# Shaping a nanobody against an Epilithonimonas sorting domain protein

The target is the Por secretion system C-terminal sorting domain-containing protein from Epilithonimonas, or possibly one domain of it.

Target sequence: MVTLAADNSGKNGILIYKDNENFIVKSENNLDEVSVYDTVGRLIYISKNAKKEVLINKNNLPEGMYIIKAISRNTTITKKVLK

Starting nanobody, numbered sequentially along the chain: QVQLQESGGGLVQPGGSLRLSCAASGRISGIYASSWFRQAPGKEREFVAVANYELGGTFYADSVQGRFTVSRDDAKNTVYLQMNSLKPEDTAVYYCAILRRISPDSTKPYWGQGTQVTVSS

This is the structural model for those sequences.
């Protein structure tokens, strides 16, 4: 099942959502950074591969709140997601 | 083992401000991130705010966005939560956490003991 976040849907060209297996970040432009943190600020994942889509497998992550930061050109989006 | 202690809590009227501090009894160097949580009577502990100082990024729970600010004083290895425009629903025990860098690839969390904040007229 795909869950979309209405607040960030397409407005800055960056879309952050999830399906059953992954946190998903898509962008119209290359993503300069996608990073995932837990609520104490521990870095769980980071990608700087300049791609337009990043999938972060969440199957082995504990249930709880995660924070996803995505950067593309001059735009930075930070969004809370639940597993 | 090092433990953290929050200070600056207390009783305040609605609309007031408090600044919570979080420091260790000994020195904690290498603060990588800090975060704040709170627990109201009869409720589960909830996330309030987090800042990652190395990679950047600060995030606040919706209920406190625009009213609370997380910061750090590098010289004192102390982290703060500035709370403005306080409301009765902010009444809770507030807990800090500090994530310290142990090595290039490793971090260690430290938790505070909590401080009471009561917002009441």
């Amino acid at each position: 099942m795909v869950t979309l976040a209405a607040d960030n849907s397409g407005k800055n060209g960056i879309l952050i959502y999830k399906d059953n297996e992954n946190f998903i970040v898509k962008s119209e432009n290359n993503l300069d950074e996608v990073s995932v943190y837990d609520t104490v600020g521990r870095l769980i994942y980071i990608s700087k591969n300049a791609k337009k889509e990043v999938l972060i497998n969440k199957n082995n992550l504990p249930e709880g709140m995660y924070i996803i930061k995505a950067i593309s050109r001059n735009t930075t989006i930070t969004k809370k997601v639940l597993k | 083992q090092v433990q953290l202690q929050e200070s600056g809590g207390g009783l305040v009227q609605p609309g007031g401000s408090l600044r919570l501090s979080c420091a260790a009894s000994g020195r904690i160097s290498g603060i990588y991130a800090s975060s704040w949580f709170r627990q109201a009577p009869g409720k589960e502990r909830e996330f309030v705010a987090v800042a990652n100082y190395e990679l950047g990024g600060t995030f606040y729970a919706d209920s406190v966005q625009g009213r609370f600010t997380v910061s750090r004083d590098d010289a004192k290895n102390t982290v703060y939560l500035q709370m403005n425009s306080l409301k009765p629903e902010d009444t809770a025990v507030y807990y800090c956490a500090i994530l310290r860098r142990i090595s290039p690839d490793s971090t260690k969390p430290y938790w505070g003991q909590g401080t009471q904040v009561t917002v009441s007229s």

Every structure and every judgment of binding here comes from computation rather than experiment.

## CDR2 and the target's strands

The first mutant is p.Leu55Val/p.Phe59His, in the binder's CDR2 loop. Leu55 rests against target Leu43, and Phe59 lies across target Ile67, Thr78, Lys79 and Lys80. The modeled complex suggests that the pair greatly loosens binding relative to the starting design, which remains the incumbent. No reliable binding arrangement emerges. Both substitutions reduce nonpolar surface, so either could be responsible.

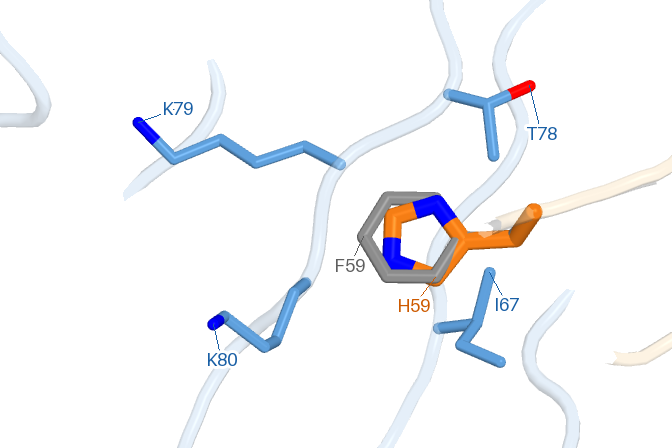
The p.Phe59His substitution on the earlier pose, with the old side chain gray, the new one orange, and target Ile67, Thr78, Lys79 and Lys80 blue. Only one of the repeated predictions is pictured each time, with dashes for its possible hydrogen bonds; the discussion ignores those that don't recur across predictions.

The substitution p.Leu55Ile alters only the binder leucine that meets target Leu43. With this change, predicted binding weakens, and the nanobody's placement becomes uncertain. Isoleucine matches leucine in size but branches nearer the backbone, so shape probably matters here as well as hydrophobicity.

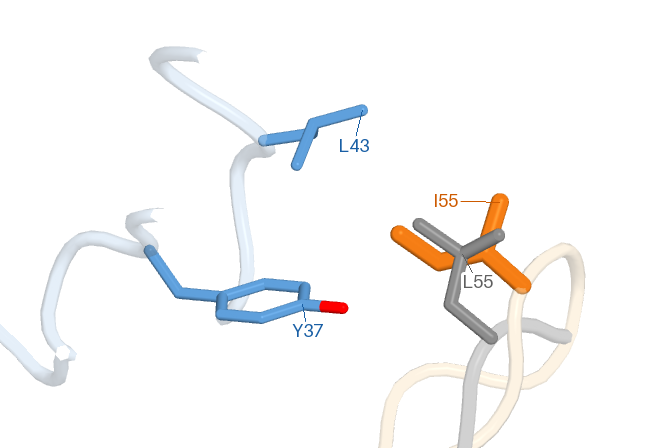
The p.Leu55Ile substitution beside target Tyr37 and Leu43.

In p.Phe59Ser, the ring covering target Ile67 and Thr78 through Lys80 gives way to a small polar side chain. The computed verdict is strongly destabilizing for binding. No convincing complex forms, and this single substitution suggests that the ring's broad packing is an important anchor.

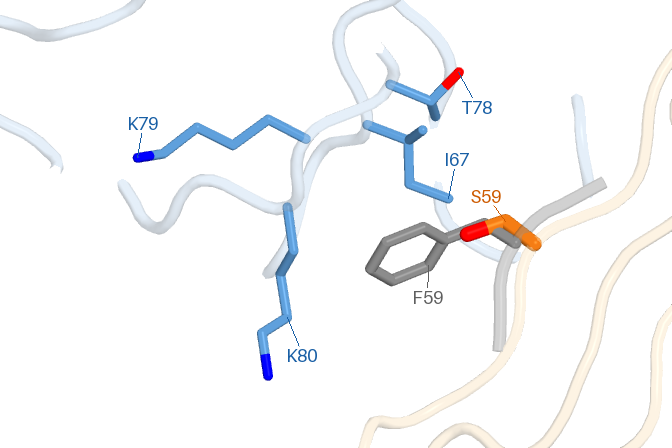
The p.Phe59Ser substitution on the earlier pose, with target Ile67, Thr78, Lys79 and Lys80.

The mutant p.Val50Pro replaces a valine that only grazes target Thr39, Val40, Gly41 and Ile67. Modeling suggests much looser binding than the incumbent's, with no dependable pose. Such light contacts hardly explain the loss; proline, which restricts the backbone and lacks an amide hydrogen, may distort the start of CDR2.

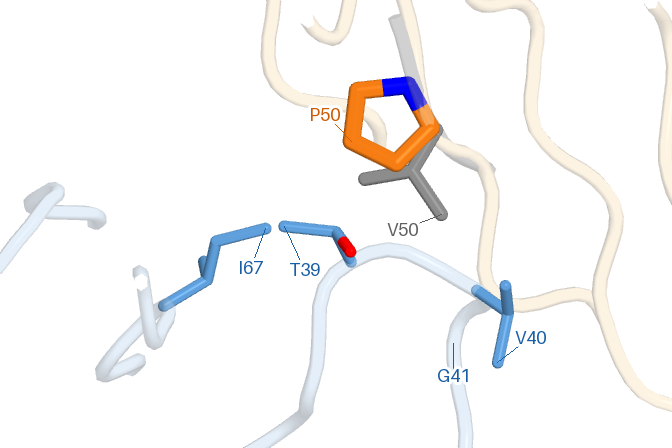
The p.Val50Pro substitution on the earlier pose, with target Thr39, Val40, Gly41 and Ile67.

## CDR1, CDR3 and the target's loop

In CDR3, p.Pro109Val replaces a proline that brushes target Arg42. With valine, predicted binding improves, and the mutant becomes the incumbent. Val109 packs against target Val40, plausibly burying more of that nonpolar side chain. Elsewhere, binder Phe59 trades target Lys80 for target Tyr37, and the backbone of binder Tyr60 hydrogen-bonds to that lysine. Binder Ser35 loses its hydrogen bond to the backbone of target Thr39.

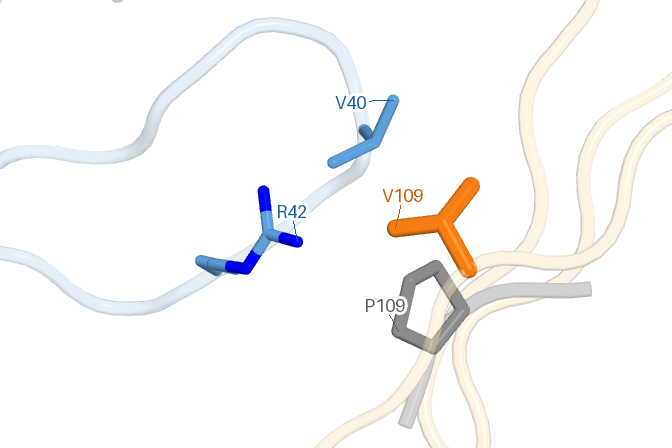
The p.Pro109Val substitution beside target Val40 and Arg42.

The mutant p.Ala33Lys/p.Val109Ile changes the CDR1 alanine lying against target Gly41 and the new valine on target Val40. The pair is predicted to be severely destabilizing for binding, and no clear docking position remains. A long, charged lysine may not fit where alanine sits, although isoleucine's extra bulk could also contribute.

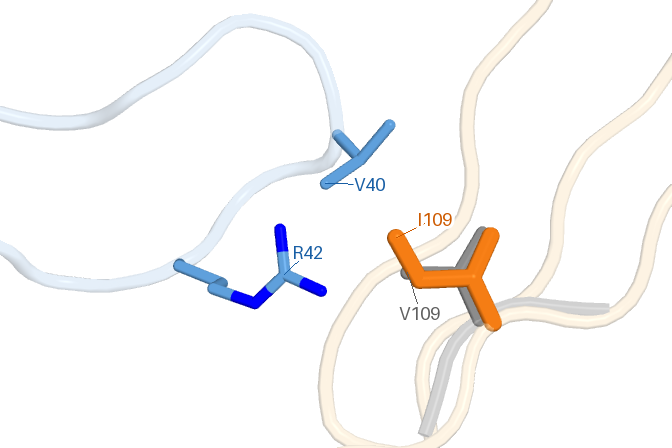
The p.Val109Ile substitution on the earlier pose, with target Val40 and Arg42.

In p.Tyr32Lys/p.Leu55Gly, the outgoing tyrosine skims target Gly41 and Leu43, while the leucine now contacts target Tyr37 and Leu43. The model suggests that binding loosens sharply, and it cannot place the binder reliably. Losing the leucine side chain is a likely cause, given the earlier isoleucine result, but the lysine's effect is not isolated.

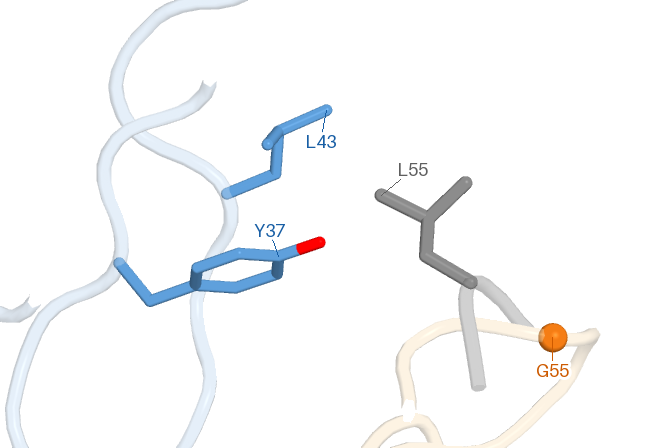
The p.Leu55Gly substitution on the earlier pose, with target Tyr37 and Leu43.

The pair p.Ser35Ala/p.Leu99Phe alters a serine now in marginal contact with target Thr39 and Val40, and a CDR3 leucine resting on target Arg42. With both changes, computed binding weakens greatly, leaving no trustworthy pose. The serine hydroxyl may still matter, or the rigid phenyl ring may crowd the target's loop.

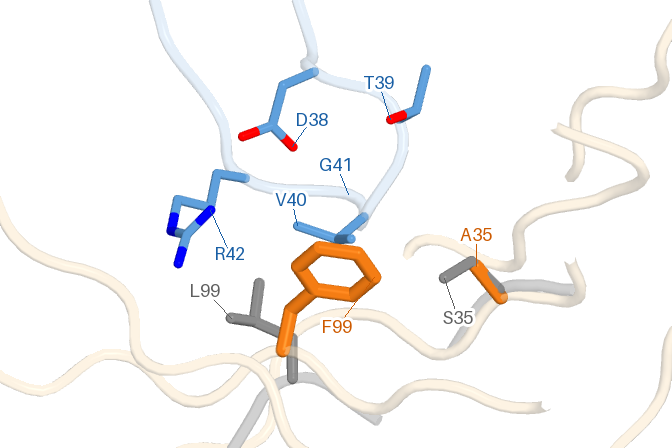
The p.Ser35Ala/p.Leu99Phe pair on the earlier pose, with target Asp38 through Arg42.

## CDR2 between the target's loop and Lys69

Neither binder residue replaced in p.Glu54Gln/p.Thr58Ala makes lasting contact with the target. The predicted verdict is stabilizing for binding, and both substitutions join Val109 in the incumbent.

The new residues also stay clear of the target, but the binder shifts. Its Leu55 reaches the target's own Ser35, and the backbones of binder Leu55 and Gly56 hydrogen-bond to target Lys69. Binder Asn52 and Phe59 leave target Tyr37, and binder Tyr60 loses its bond to target Lys80. The benefit appears indirect and cannot be assigned to either substitution.

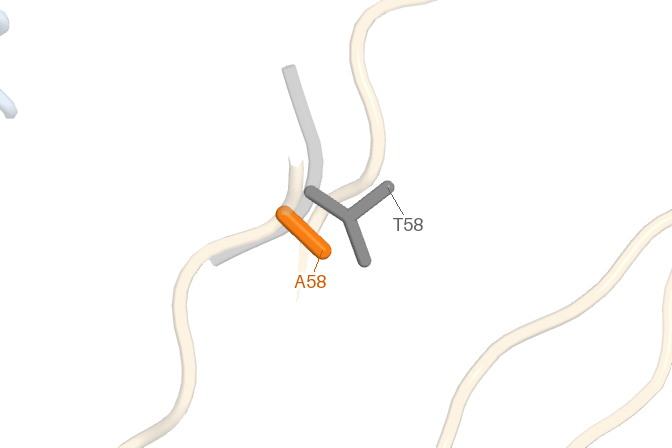
The p.Thr58Ala substitution, with no target residue near enough to draw.

The mutant p.Val50Asp/p.Leu99Phe replaces a valine now packed against target Thr39 and a leucine against target Gly41 and Arg42. Modeling suggests far looser binding than the incumbent's, without a settled pose. Burying aspartate's charge is probably costly, but Phe99 also appeared in an earlier unfavorable pair and may share the blame.

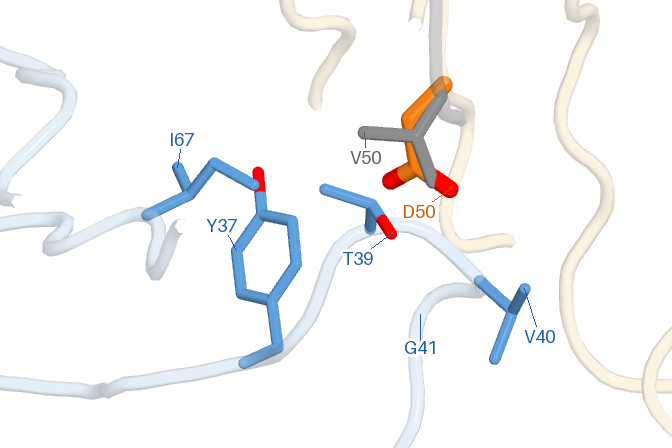
The p.Val50Asp substitution on the earlier pose, with target Tyr37, Thr39, Val40, Gly41 and Ile67.

In p.Gly57Glu/p.Thr107Gln, the original glycine just reaches target Lys69, and the threonine lightly contacts target Arg42. With this pair, predicted binding improves, and both substitutions are carried forward.

Glu57 packs against target Tyr37 and Lys69 and forms a salt bridge with the lysine, despite the nearby negative charge of target Glu33. Gln107 remains peripheral. As the pose shifts, binder Ser35 recovers its hydrogen bond to target Thr39, binder Phe47 meets target Ile67, and binder Asn52 returns to target Tyr37. The backbone bonds to target Lys69 and the contact with target Ser35 disappear. The salt bridge is a plausible source of the gain, though Glu57 is not tested alone.

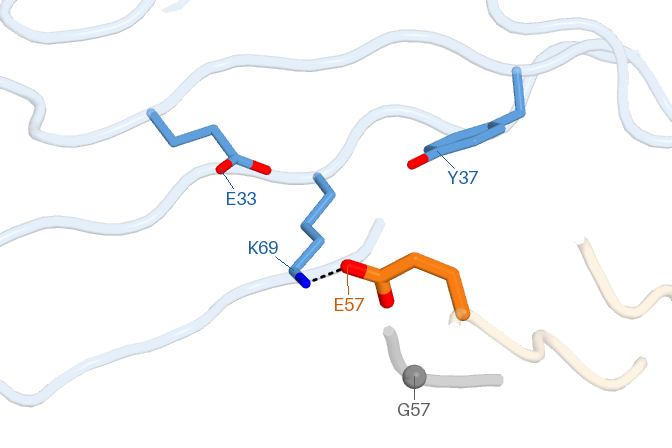
The p.Gly57Glu substitution beside target Glu33, Tyr37 and Lys69.

## Polar contacts and packing around target Tyr37

The mutant p.Ser35Asp/p.Gln107His changes the serine bonded to the backbone of target Thr39 and the glutamine grazing target Arg42. It is computed to be strongly destabilizing for binding, and no credible complex results. Aspartate may be too large or too costly to desolvate beside the target's loop; a contribution from histidine cannot be excluded.

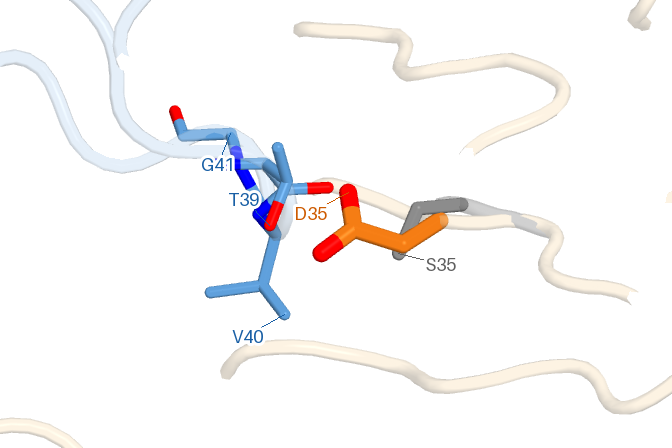
The p.Ser35Asp substitution on the earlier pose, with target Thr39, Val40 and Gly41.

In p.Glu57Asp/p.Phe59Thr, the glutamate paired with target Lys69 is shortened, and threonine replaces the ring spanning target Tyr37, Ile67, Lys69 and Thr78. The modeled complex suggests much looser binding. Asp57 keeps the salt bridge, still near target Glu33, and Thr59 contacts target Ile67 and Thr78. Neither packs against target Tyr37 or Lys69, however, and binder Val50 loses target Val40. Charge pairing apparently cannot make up for the missing packing.

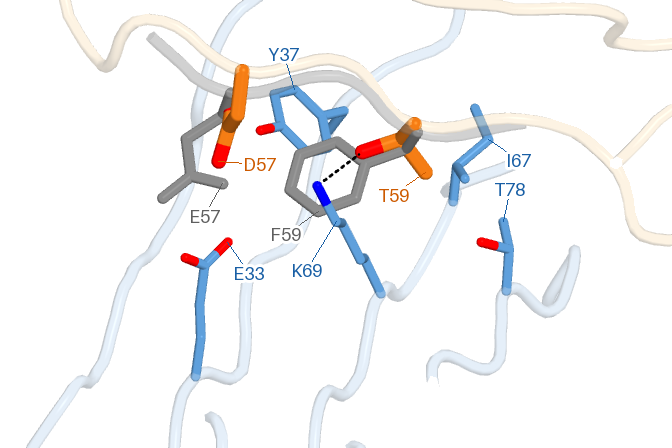
The p.Glu57Asp/p.Phe59Thr pair, with the old binder laid onto the new pose, beside target Glu33, Tyr37, Ile67, Lys69 and Thr78.

The substitution p.Asn52Gly removes a side chain that lies against target Tyr37 and hydrogen-bonds to the backbone of target Gly41. With glycine, expected binding weakens greatly. Gly52 has no stable target contact, and binder Ser35, Phe47 and Leu55 lose interactions with target Thr39, Ile67 and Leu43, respectively. Binder Gln54 gains packing on target Tyr37 and bonds through its backbone to target Tyr37 and Lys69, without compensating. Asn52 probably helps align the wider interface.

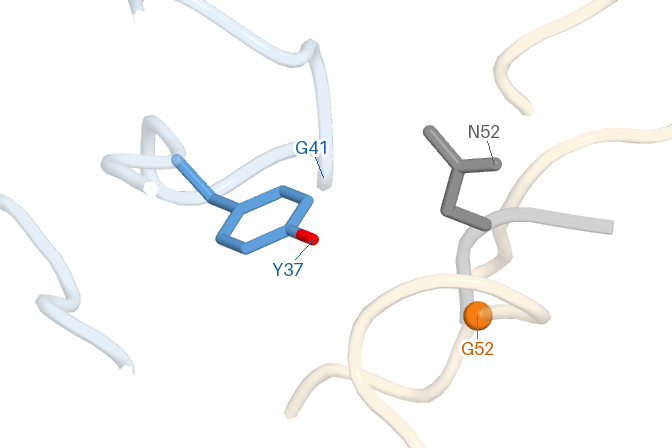
The p.Asn52Gly substitution beside target Tyr37 and Gly41.

The pair p.Ser35Asn/p.Leu55Ser replaces the hydrogen-bond partner of target Thr39 and the leucine covering target Tyr37 and Leu43. The predicted verdict is heavily destabilizing for binding, with the binder's position unresolved. Asparagine may overfill the serine's space, while serine offers little of leucine's nonpolar surface.

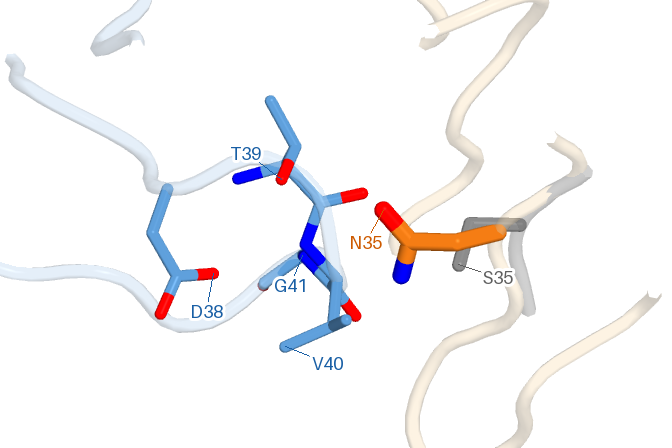
The p.Ser35Asn substitution on the earlier pose, with target Asp38 through Gly41.

The mutant p.Ser35Phe/p.Glu57Tyr puts aromatic rings in place of the serine bonded to target Thr39 and the glutamate paired with target Lys69. Modeling suggests that binding loosens greatly, and it yields no reliable arrangement. Phenylalanine cannot supply the hydroxyl's bond, nor tyrosine the salt bridge, and either ring might crowd the interface.

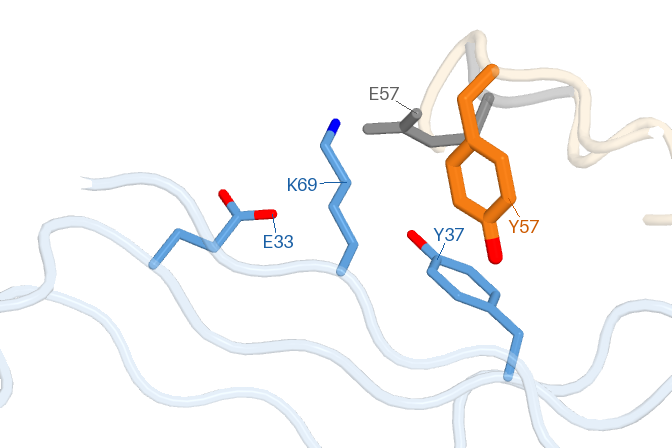
The p.Glu57Tyr substitution on the earlier pose, with target Glu33, Tyr37 and Lys69.

In p.Leu55Val/p.Phe59Asn, the outgoing leucine contacts target Tyr37 and Leu43, and the phenylalanine target Tyr37, Ile67, Lys69 and Thr78. With these substitutions, predicted binding weakens sharply. In a shifted pose, Val55 only brushes target Tyr37 and Lys69, and Asn59 retains just target Ile67. Binder Ala33, Phe47 and Val50 lose their packing against target Gly41, Ile67 and Val40, respectively. The larger CDR2 side chains thus seem to support contacts well beyond their own.

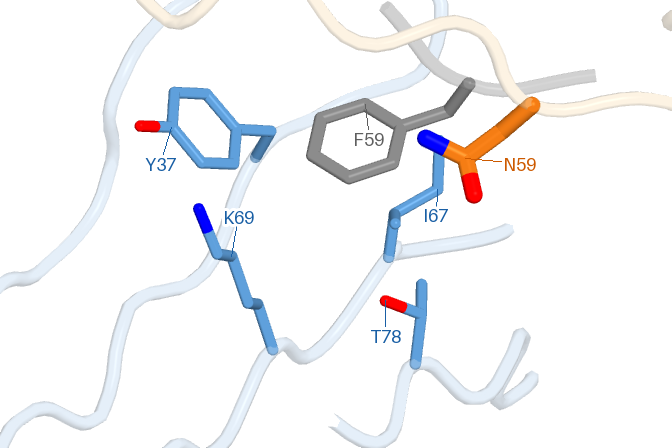
The p.Phe59Asn substitution beside target Tyr37, Ile67, Lys69 and Thr78.

## The whole interface

The best design overall carries p.Glu54Gln/p.Gly57Glu/p.Thr58Ala/p.Thr107Gln/p.Pro109Val. It is predicted to bind far better than the starting nanobody, and its interface is modeled with confidence.

Final sequence: QVQLQESGGGLVQPGGSLRLSCAASGRISGIYASSWFRQAPGKEREFVAVANYQLGEAFYADSVQGRFTVSRDDAKNTVYLQMNSLKPEDTAVYYCAILRRISPDSQKVYWGQGTQVTVSS

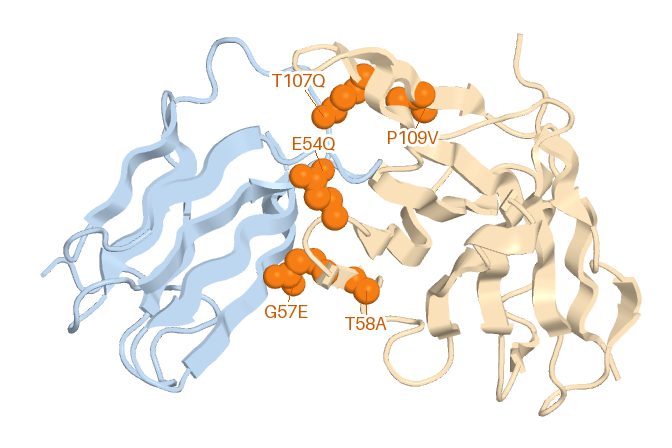
The final complex, with the target pale blue, the binder pale orange and the side chains that differ from the start as orange spheres.

The predictions favor a binder that surrounds the target's loop from Thr39 to Leu43 with fitted nonpolar side chains. Binder Phe37, Val50, Val109 and Trp111 gather around target Val40, while binder Ala33 meets target Gly41 and binder Leu99 meets target Arg42. Compact polar side chains, binder Ser35 and Asn52, hydrogen-bond to the loop's backbone.

On the neighboring strands, the models favor broad packing supplemented by complementary charge. Binder Phe47 covers target Met65 and Ile67, binder Leu55 bridges target Tyr37 and Leu43, and the ring of binder Phe59 spans target Tyr37, Ile67, Lys69 and Thr78. Binder Glu57 is long enough both to pack against target Lys69 and to pair with its charge. Target Lys80 takes a salt bridge from binder Asp62 and a hydrogen bond with the backbone of binder Tyr60.

The clearest predicted liabilities in the binder are a small polar residue at 59, glycine at 52, proline at 50 and even a change of branching at 55. With less certainty, because they appear only in pairs, the predictions also disfavor replacing Ser35 or Glu57, introducing charge at 33 or 50, and placing phenylalanine at 99.